# Design review of an antibody Fv against endolysin

Endolysin target sequence: MIRVLVIAAAAMLAATPTAHASPVRPDTARVERYVRAHYPEVGTIGTVRSDRLPDHPSGRACDLMVPGWDTPEGKALGDRMADDLLANAGPLGIKYVIWRQEYRTPGGVRRRMANRGNATQNHYNHVHVTTWGDQGTEAL

Starting Fv, with each chain numbered sequentially: VH: QITLKESGPTLVKPTQTLTLTCTVSGFSLTSNAVHWIRQPPGKALEWLGVIYIFGGKVYNAAFMSRLTITKDNSKNQVVLTMNNMDPVDTATYYCARLDRFLIVLDYWGQGTLVTVSS VL: DIQMTQSPSSLSASVGDRVTITCKASQDIRRFLAWYQQKPGKAPKLLIYDGSKRATGVPDRFSGSGYGTDFTFTISSLQPEDIATYFCQQSKIAPFTFGQGTKLEIK

Here is the predicted structure of the unmutated complex.
């Protein structure tokens, strides 16, 4: 993934020639822009980080932090975002979403995940999105 | 086809409250955000604010103390309310649709001129 | 807020001329810039989005380029119907601010 970004980023770095190539994949960047444009309530969006699973390290994932996640209003925000993102997964390049310990796909798969400990590990304080990476290629 | 139309008073006295309604057709307010923009005569466009598909709002800080945007999805209406009008608020007021994925204002209403004078 | 500065503020050109208008953002907006045409007495009309992509139905004499902070809008061969004010707008971060406009007149 890094070498692909370096090669593609050399072509893409024509727009930012001295900066590091963004490790965030095009589909994931599209989700970020979509969320920023439609959900002013969302604060921090976490993207690339170290993780045992490849989704975040490869730039295919983002965590949409939900203010007040433990209140009815925060739960409603997260529920709406998860539903909206899945309903528009085609244009956005979304593979799956995790919210409140539930894994969901655009195709209708829903699975309760095992308890992993705290609210962050169980996805109670954020909506997790994993994208295909580069499904559509054109950025919004 | 996609349309937006602004309606409301064309003359408002200083200190009064302006209420404008944007009626949309050809798209759903559950699918697209709507922005309000104004243009004083002969001057640049000024962005006022936006109401998002789920009711969240962002206002330009210069107006946020006296600006409210609301909507009714079932009536296809977005409402701008601006308190304490002043002659400097004389402008053509537009509503515009935000394209859901391109994040640009792709369809605009024809605008309505609001004059603020005694 | 991201300030958008257009130049020139006005210009006069002849039919057939190549016209160039620039727009500068106060911070990096990547490709997220749109250009609008506003004819006298009318609402703005979207011409260019994402810095360089023409909106549907826009003649190919209109083009845009740029990335980051510096953007250019070009009319390759000016036509009489192109009398208008042209505005840029950034679409990266709300508030989605506009440039001051460029008034184009035909001589």
């Amino acid at each position: 993934m890094i070498r692909v970004l370096v090669i593609a980023a050399a072509a893409m770095l024509a727009a930012t020639p001295t900066a590091h190539a963004s490790p965030v994949r095009p589909d994931t960047a599209r989700v970020e822009r979509y969320v920023r444009a439609h959900y002013p309530e969302v604060g921090t969006i976490g993207t690339v980080r170290s993780d045992r699973l490849p989704d975040h390290p490869s730039g295919r994932a983002c965590d949409l932090m939900v203010p007040g996640w433990d209140t009815p209003e925060g739960k409603a925000l997260g529920d709406r975002m998860a539903d909206d993102l899945l309903a528009n997964a085609g244009p956005l390049g979304i593979k799956y979403v995790i919210w409140r310990q539930e894994y969901r796909t655009p195709g209708g798969v829903r699975r309760r995940m095992a308890n992993r400990g705290n609210a962050t590990q169980n996805h109670y304080n954020h909506v997790h999105v994993t994208t295909w990476g580069d499904q559509g290629t054109e950025a919004l | 086809q996609i349309t937006l139309k602004e309606s409301g008073p064309t003359l408002v006295k200083p200190t009064q409250t302006l209420t404008l309604t944007c009626t949309v057709s050809g798209f759903s307010l559950t699918s697209n955000a709507v922005h309000w923009i104004r243009q004083p005569p002969g001057k640049a466009l000024e962005w006022l604010g936006v109401i998002y598909i789920f009711g969240g709002k962002v206002y330009n800080a210069a107006f946020m103390s006296r600006l409210t945007i609301t909507k009714d999805n079932s009536k296809n209406q977005v409402v701008l309310t601006m308190n304490n009008m002043d002659p400097v608020d004389t402008a053509t007021y537009y509503c515009a649709r935000l394209d859901r994925f391109l994040i640009v204002l792709d369809y605009w209403g024809q605008g309505t001129l609001v004059t603020v004078s005694s | 807020d991201i300030q958008m500065t257009q130049s020139p503020s006005s210009l006069s050109a002849s039919v057939g001329d190549r016209v160039t208008i620039t727009c500068k953002a106060s911070q990096d907006i990547r490709r997220f810039l749109a250009w609008y045409q506003q004819k006298p007495g009318k609402a703005p009309k979207l011409l260019i989005y994402d810095g360089s992509k023409r909106a549907t139905g826009v003649p190919d004499r209109f083009s845009g380029s740029g990335y980051g902070t510096d953007f250019t809008f070009t009319i390759s061969s000016l036509q009489p119907e192109d009398i208008a004010t042209y505005f840029c707008q950034q679409s990266k971060i709300a508030p989605f601010t506009f440039g001051q406009g460029t008034k184009l007149e035909i001589k």

All structures and binding effects here are predictions drawn from computer-modelled interfaces, not measurements.

## Heavy F101R

Heavy F101R is predicted to diminish binding relative to the starting design, which remains the reference, the best design so far. In CDR-H3, heavy F101 rests against target Y34, N88, P91, L92 and L140, a largely nonpolar patch. The arginine variant cannot be placed reliably, so its contacts are unknown. A charged, flexible side chain is probably a poor substitute for a flat hydrophobic ring here.

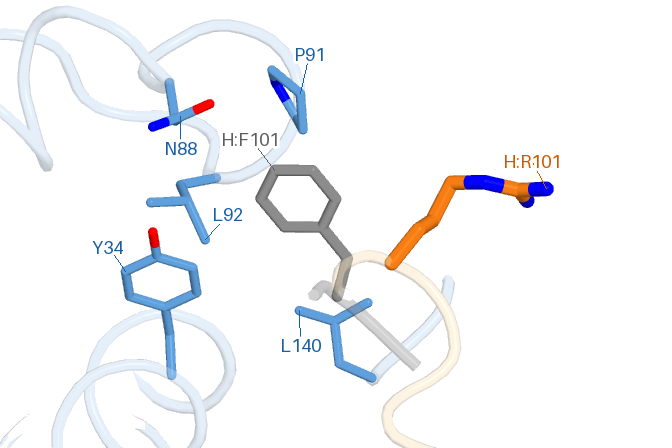
Heavy F101R is laid onto the reference pose near target Y34, N88, P91, L92 and L140, with the old side chain gray, the new one orange and target residues blue. Dashes in these pictures mark polar contacts in a single prediction; a bond that most other predictions lack is treated as absent in the text.

## Heavy F54I

Predicted binding is weaker with heavy F54I, and the swap is dropped. The CDR-H2 phenylalanine lies against target Y39, R80 and D84, while the variant's pose is uncertain. Isoleucine is still hydrophobic, which suggests that the ring's reach and flat face matter as well.

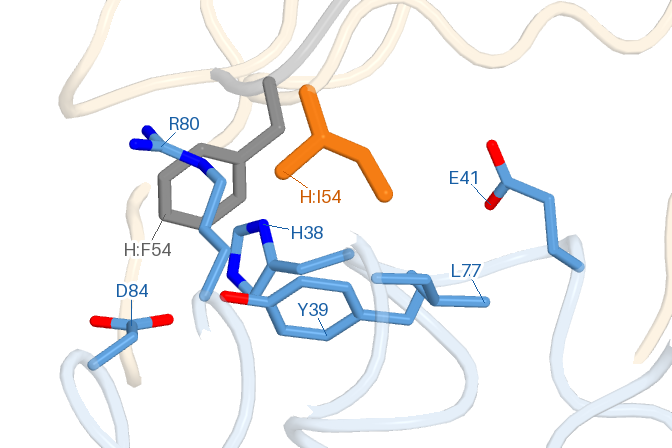
Heavy F54I is shown with target H38, Y39, E41, L77, R80 and D84.

## Heavy V58K

Heavy V58K is predicted to boost binding greatly, and this variant becomes the reference. Valine at this CDR-H2 position touches target P40, whereas lysine makes no lasting contact with the target. The contacts do not explain the gain. Lysine may simply be more comfortable at a solvent-exposed edge.

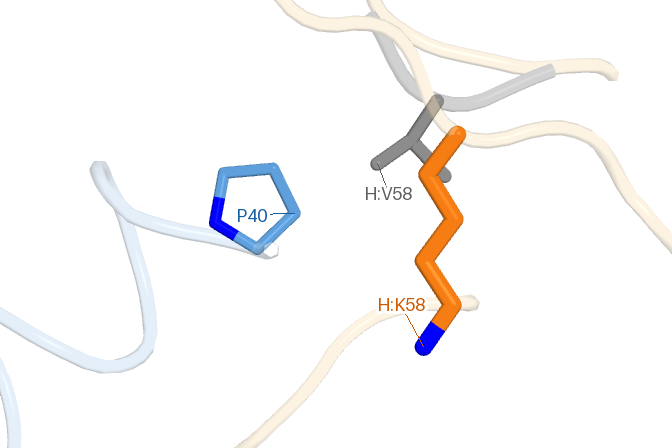
Heavy V58K is shown with target P40.

## Heavy Y52H

With heavy Y52H, predicted binding is weaker, so tyrosine stays. Its ring extends from CDR-H2 across target A37, H38 and P40. Histidine replaces that packing with a hydrogen bond to the backbone of target A37. The bond apparently does not repay the loss of the larger ring's coverage.

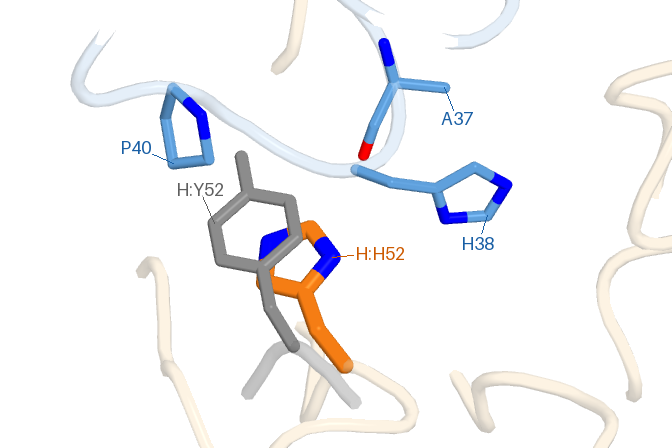
Heavy Y52H is shown with target A37, H38 and P40.

## Heavy A33S

Predicted binding is stronger with heavy A33S, which joins heavy V58K in the reference. Neither alanine nor serine at this CDR-H1 position engages the target consistently, so direct contacts offer no explanation. The added hydroxyl could act indirectly, perhaps by supporting neighbouring loops.

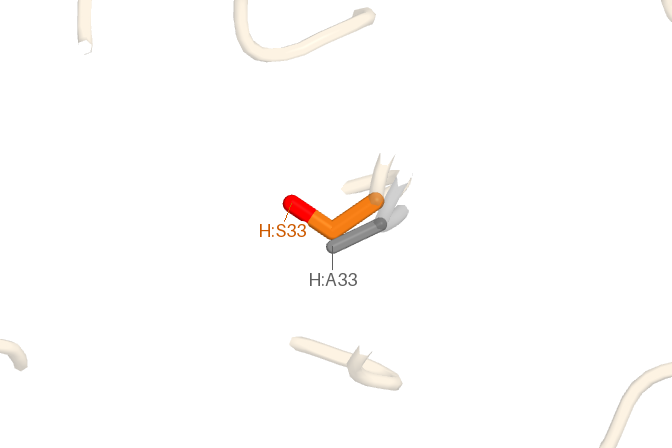
Heavy A33S is shown with no target residue close enough to draw.

## Heavy R100K

Heavy R100K leaves predicted binding about the same, and the reference keeps arginine. In CDR-H3, heavy R100 lies against target Y34 and hydrogen-bonds to it, makes a backbone hydrogen bond with H38, and forms a salt bridge with D84.

Lysine preserves the packing and the backbone bond. It loses the hydrogen bond to target Y34 and the salt bridge, and heavy I53 also loses touch with target H38. These interactions therefore seem dispensable, at least while a long, positive side chain occupies the position.

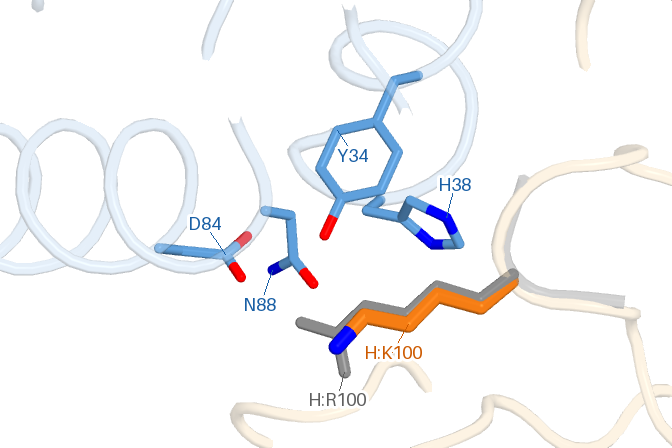
Heavy R100K is shown with target Y34, H38, D84 and N88.

## Heavy F54D

Heavy F54D is predicted to diminish binding sharply and is not kept. In the current reference, the ring contacts target Y39 and R80. No dependable pose emerges for aspartate, so there is no evidence that it pairs with that arginine. A short carboxylate offers little packing surface, is costly to remove from water and may be repelled by nearby target D84. Together with the isoleucine variant, this points to a preference for a large aromatic group.

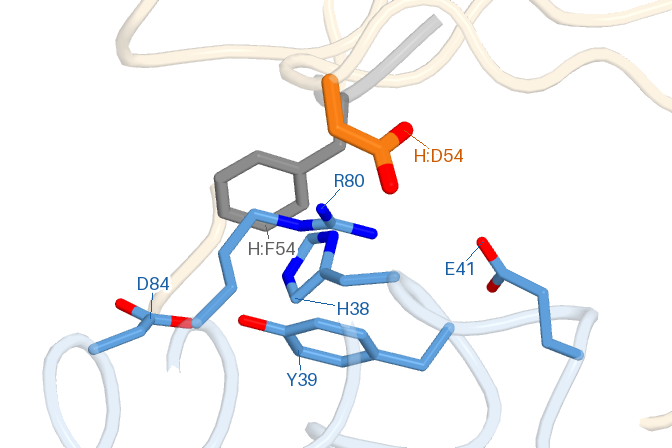
Heavy F54D is laid onto the reference pose near target H38, Y39, E41, R80 and D84.

## Heavy I103T

Predicted binding weakens with heavy I103T, so the reference is unchanged. This CDR-H3 isoleucine sits against target R33 and A37 and makes a backbone hydrogen bond with R33. Threonine still contacts both and hydrogen-bonds to that arginine.

The surrounding network changes, however. Heavy F101 gains a backbone hydrogen bond with target R33 and light I93 meets target R36, while light S91 loses its hydrogen bonding to target R33. The smaller, polar side chain may disturb the way the two chains hold this arginine between them.

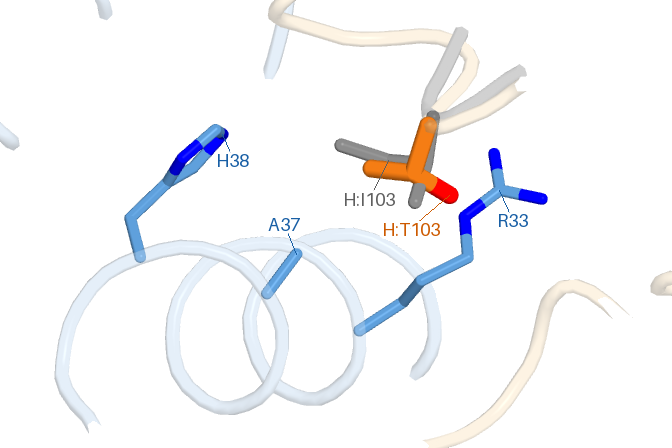
Heavy I103T is shown with target R33, A37 and H38, with the old binder laid onto the new pose.

## Heavy F101E

Predicted binding is much weaker with heavy F101E, and phenylalanine is retained. The reference ring covers target Y34, N88, P91 and L92, but the glutamate variant's placement is too uncertain to interpret. Since both a positive and a negative replacement fare worse, the likeliest cause is the loss of hydrophobic packing, compounded by the cost of burying a charge.

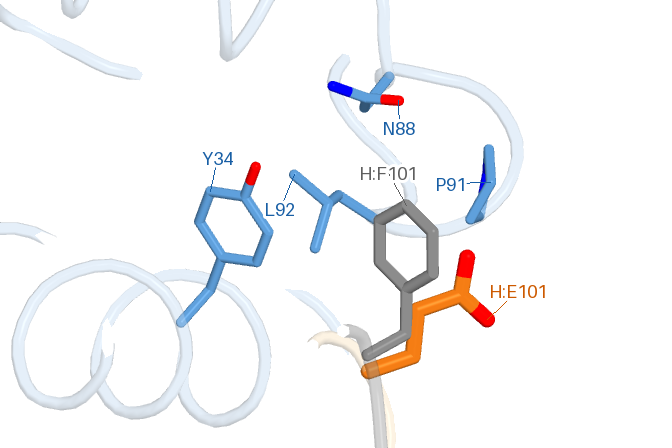
Heavy F101E is laid onto the reference pose near target Y34, N88, P91 and L92.

## Light R31Y

Light R31Y is predicted to diminish binding greatly and is set aside. The CDR-L1 arginine forms a salt bridge with target E138, whereas tyrosine only grazes target A29. The variant trades a charge pair for almost no packing, which plausibly accounts for the decline.

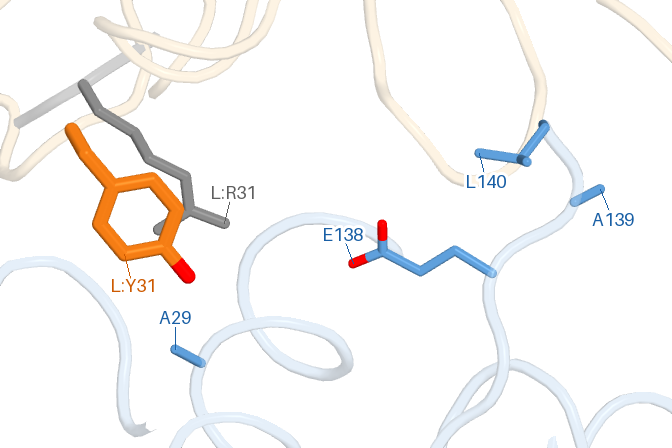
Light R31Y is shown with target A29, E138, A139 and L140.

## Light R30S

Light R30S makes little difference to predicted binding and is not carried forward. Arginine here pairs with target E32, while serine finds no stable partner on the target. This CDR-L1 salt bridge appears to matter much less than its neighbour, perhaps because water readily compensates for its loss.

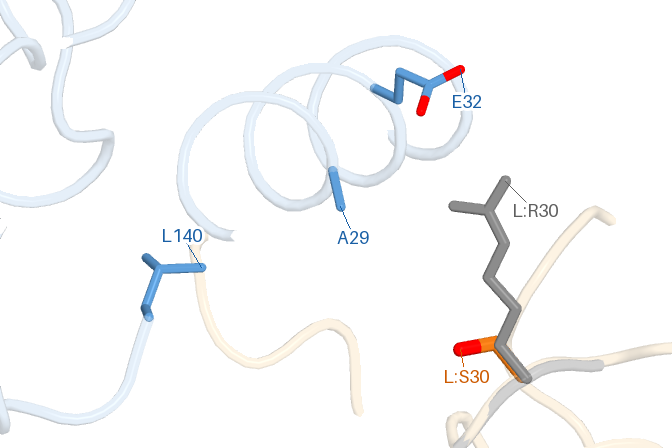
Light R30S is shown with target A29, E32 and L140.

## Heavy L102D

Predicted binding holds about level with heavy L102D, and leucine stays in the reference. Both residues make a backbone hydrogen bond with target R33. This CDR-H3 position seems to contribute through its main chain, which would explain why it tolerates an acidic side chain when adjacent heavy position 101 does not.

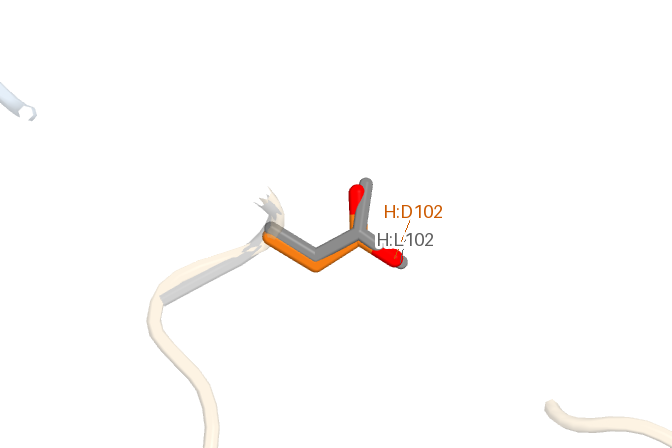
Heavy L102D is shown with no target residue near enough to include.

## Heavy L98Q

With heavy L98Q, predicted binding is far weaker, and the swap is discarded. This CDR-H3 leucine only brushes target A37 and H38. Glutamine forms a hydrogen bond to the backbone of target A37, and the binder shifts.

In the new pose, heavy K58 meets target P40, heavy F101 meets target E138, and heavy R100 hydrogen-bonds to target N88 while losing its interactions with target Y34 and D84. Heavy R100K gives up some of those interactions without a clear penalty, so the shift itself or the lost packing against target Y34 is the likelier cause. Leucine may help seat the loop.

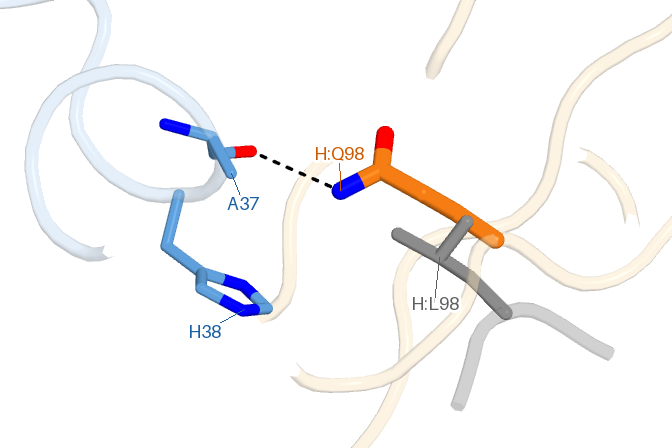
Heavy L98Q is shown with target A37 and H38.

## Heavy G56K

Heavy G56K is predicted to boost binding and enters the reference alongside heavy A33S+V58K. Glycine at this CDR-H2 position has no persistent target contact, while lysine reaches target P40 and E41. The added packing probably helps, and the positive charge may suit the glutamate, although no salt bridge is modelled. Light R30 loses its bridge to target E32, consistent with that pair being expendable.

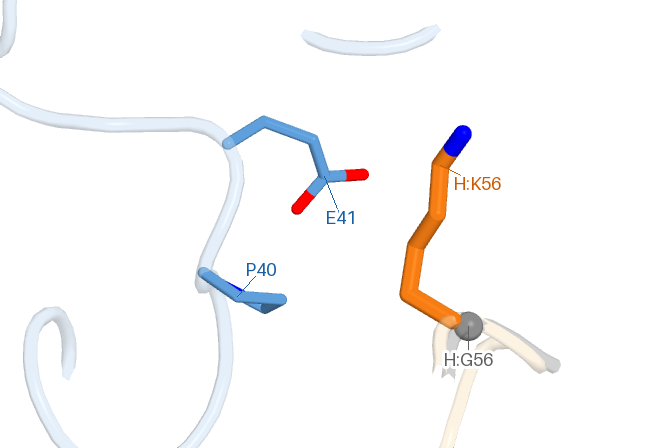
Heavy G56K is shown with target P40 and E41.

## Light I93T

Predicted binding is essentially unchanged by light I93T, so the reference stands. Neither side chain at this CDR-L3 position keeps in contact with the target. The salt bridge between light D50 and target R33 disappears in the variant, with no evident net cost.

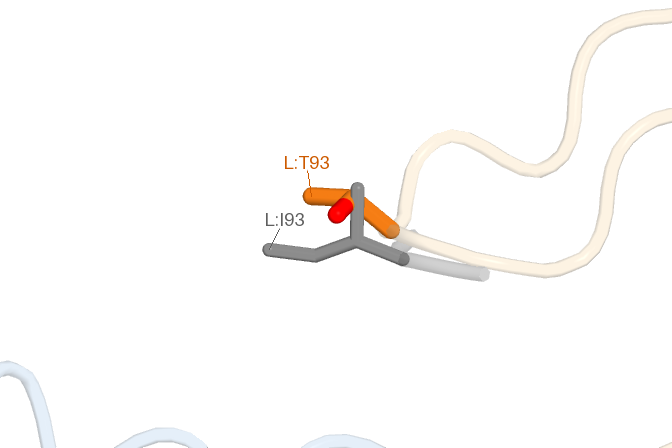
Light I93T is shown with no target residue within drawing range.

## The resulting design: heavy A33S+G56K+V58K

The best design overall carries heavy A33S+G56K+V58K. Its predicted binding is much stronger than that of the starting design, and its interface is modelled with confidence.

Final Fv: VH: QITLKESGPTLVKPTQTLTLTCTVSGFSLTSNSVHWIRQPPGKALEWLGVIYIFGKKKYNAAFMSRLTITKDNSKNQVVLTMNNMDPVDTATYYCARLDRFLIVLDYWGQGTLVTVSS VL: DIQMTQSPSSLSASVGDRVTITCKASQDIRRFLAWYQQKPGKAPKLLIYDGSKRATGVPDRFSGSGYGTDFTFTISSLQPEDIATYFCQQSKIAPFTFGQGTKLEIK

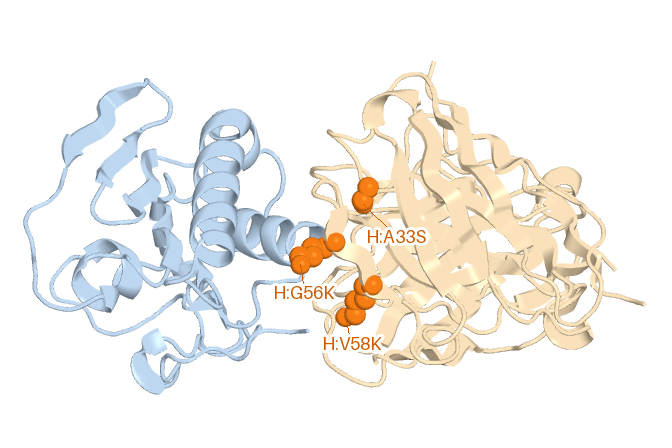
The final complex shows the target in pale blue, the binder in pale orange and the side chains of heavy A33S+G56K+V58K as orange spheres.

## What this endolysin wants from a binder

The predictions favor three aromatic anchors: heavy F101 on the patch of target Y34, N88, P91 and L92, heavy F54 against target Y39 and R80, and heavy Y52 across target A37, H38 and P40. They also favor nonpolar heavy L98 and I103, which appear to support the pose and the grip on target R33. Light F32, D50 and S91 contact that arginine too, but no swap tests them directly.

Positive side chains are favored at heavy 56 and 58, and serine is preferred to alanine at heavy 33. Arginine is strongly preferred to tyrosine at light 31, although its bridge to target E138 is not among the final model's contacts. Heavy 100 accepts arginine or lysine, and heavy 102, light 30 and light 93 each tolerate the one swap tried.

The predictions argue against charge at heavy 101, against giving up the ring at heavy 54, and against polar replacements made for the sake of a hydrogen bond. Heavy Y52H, L98Q and I103T each form one with the target, yet all have weaker predicted binding.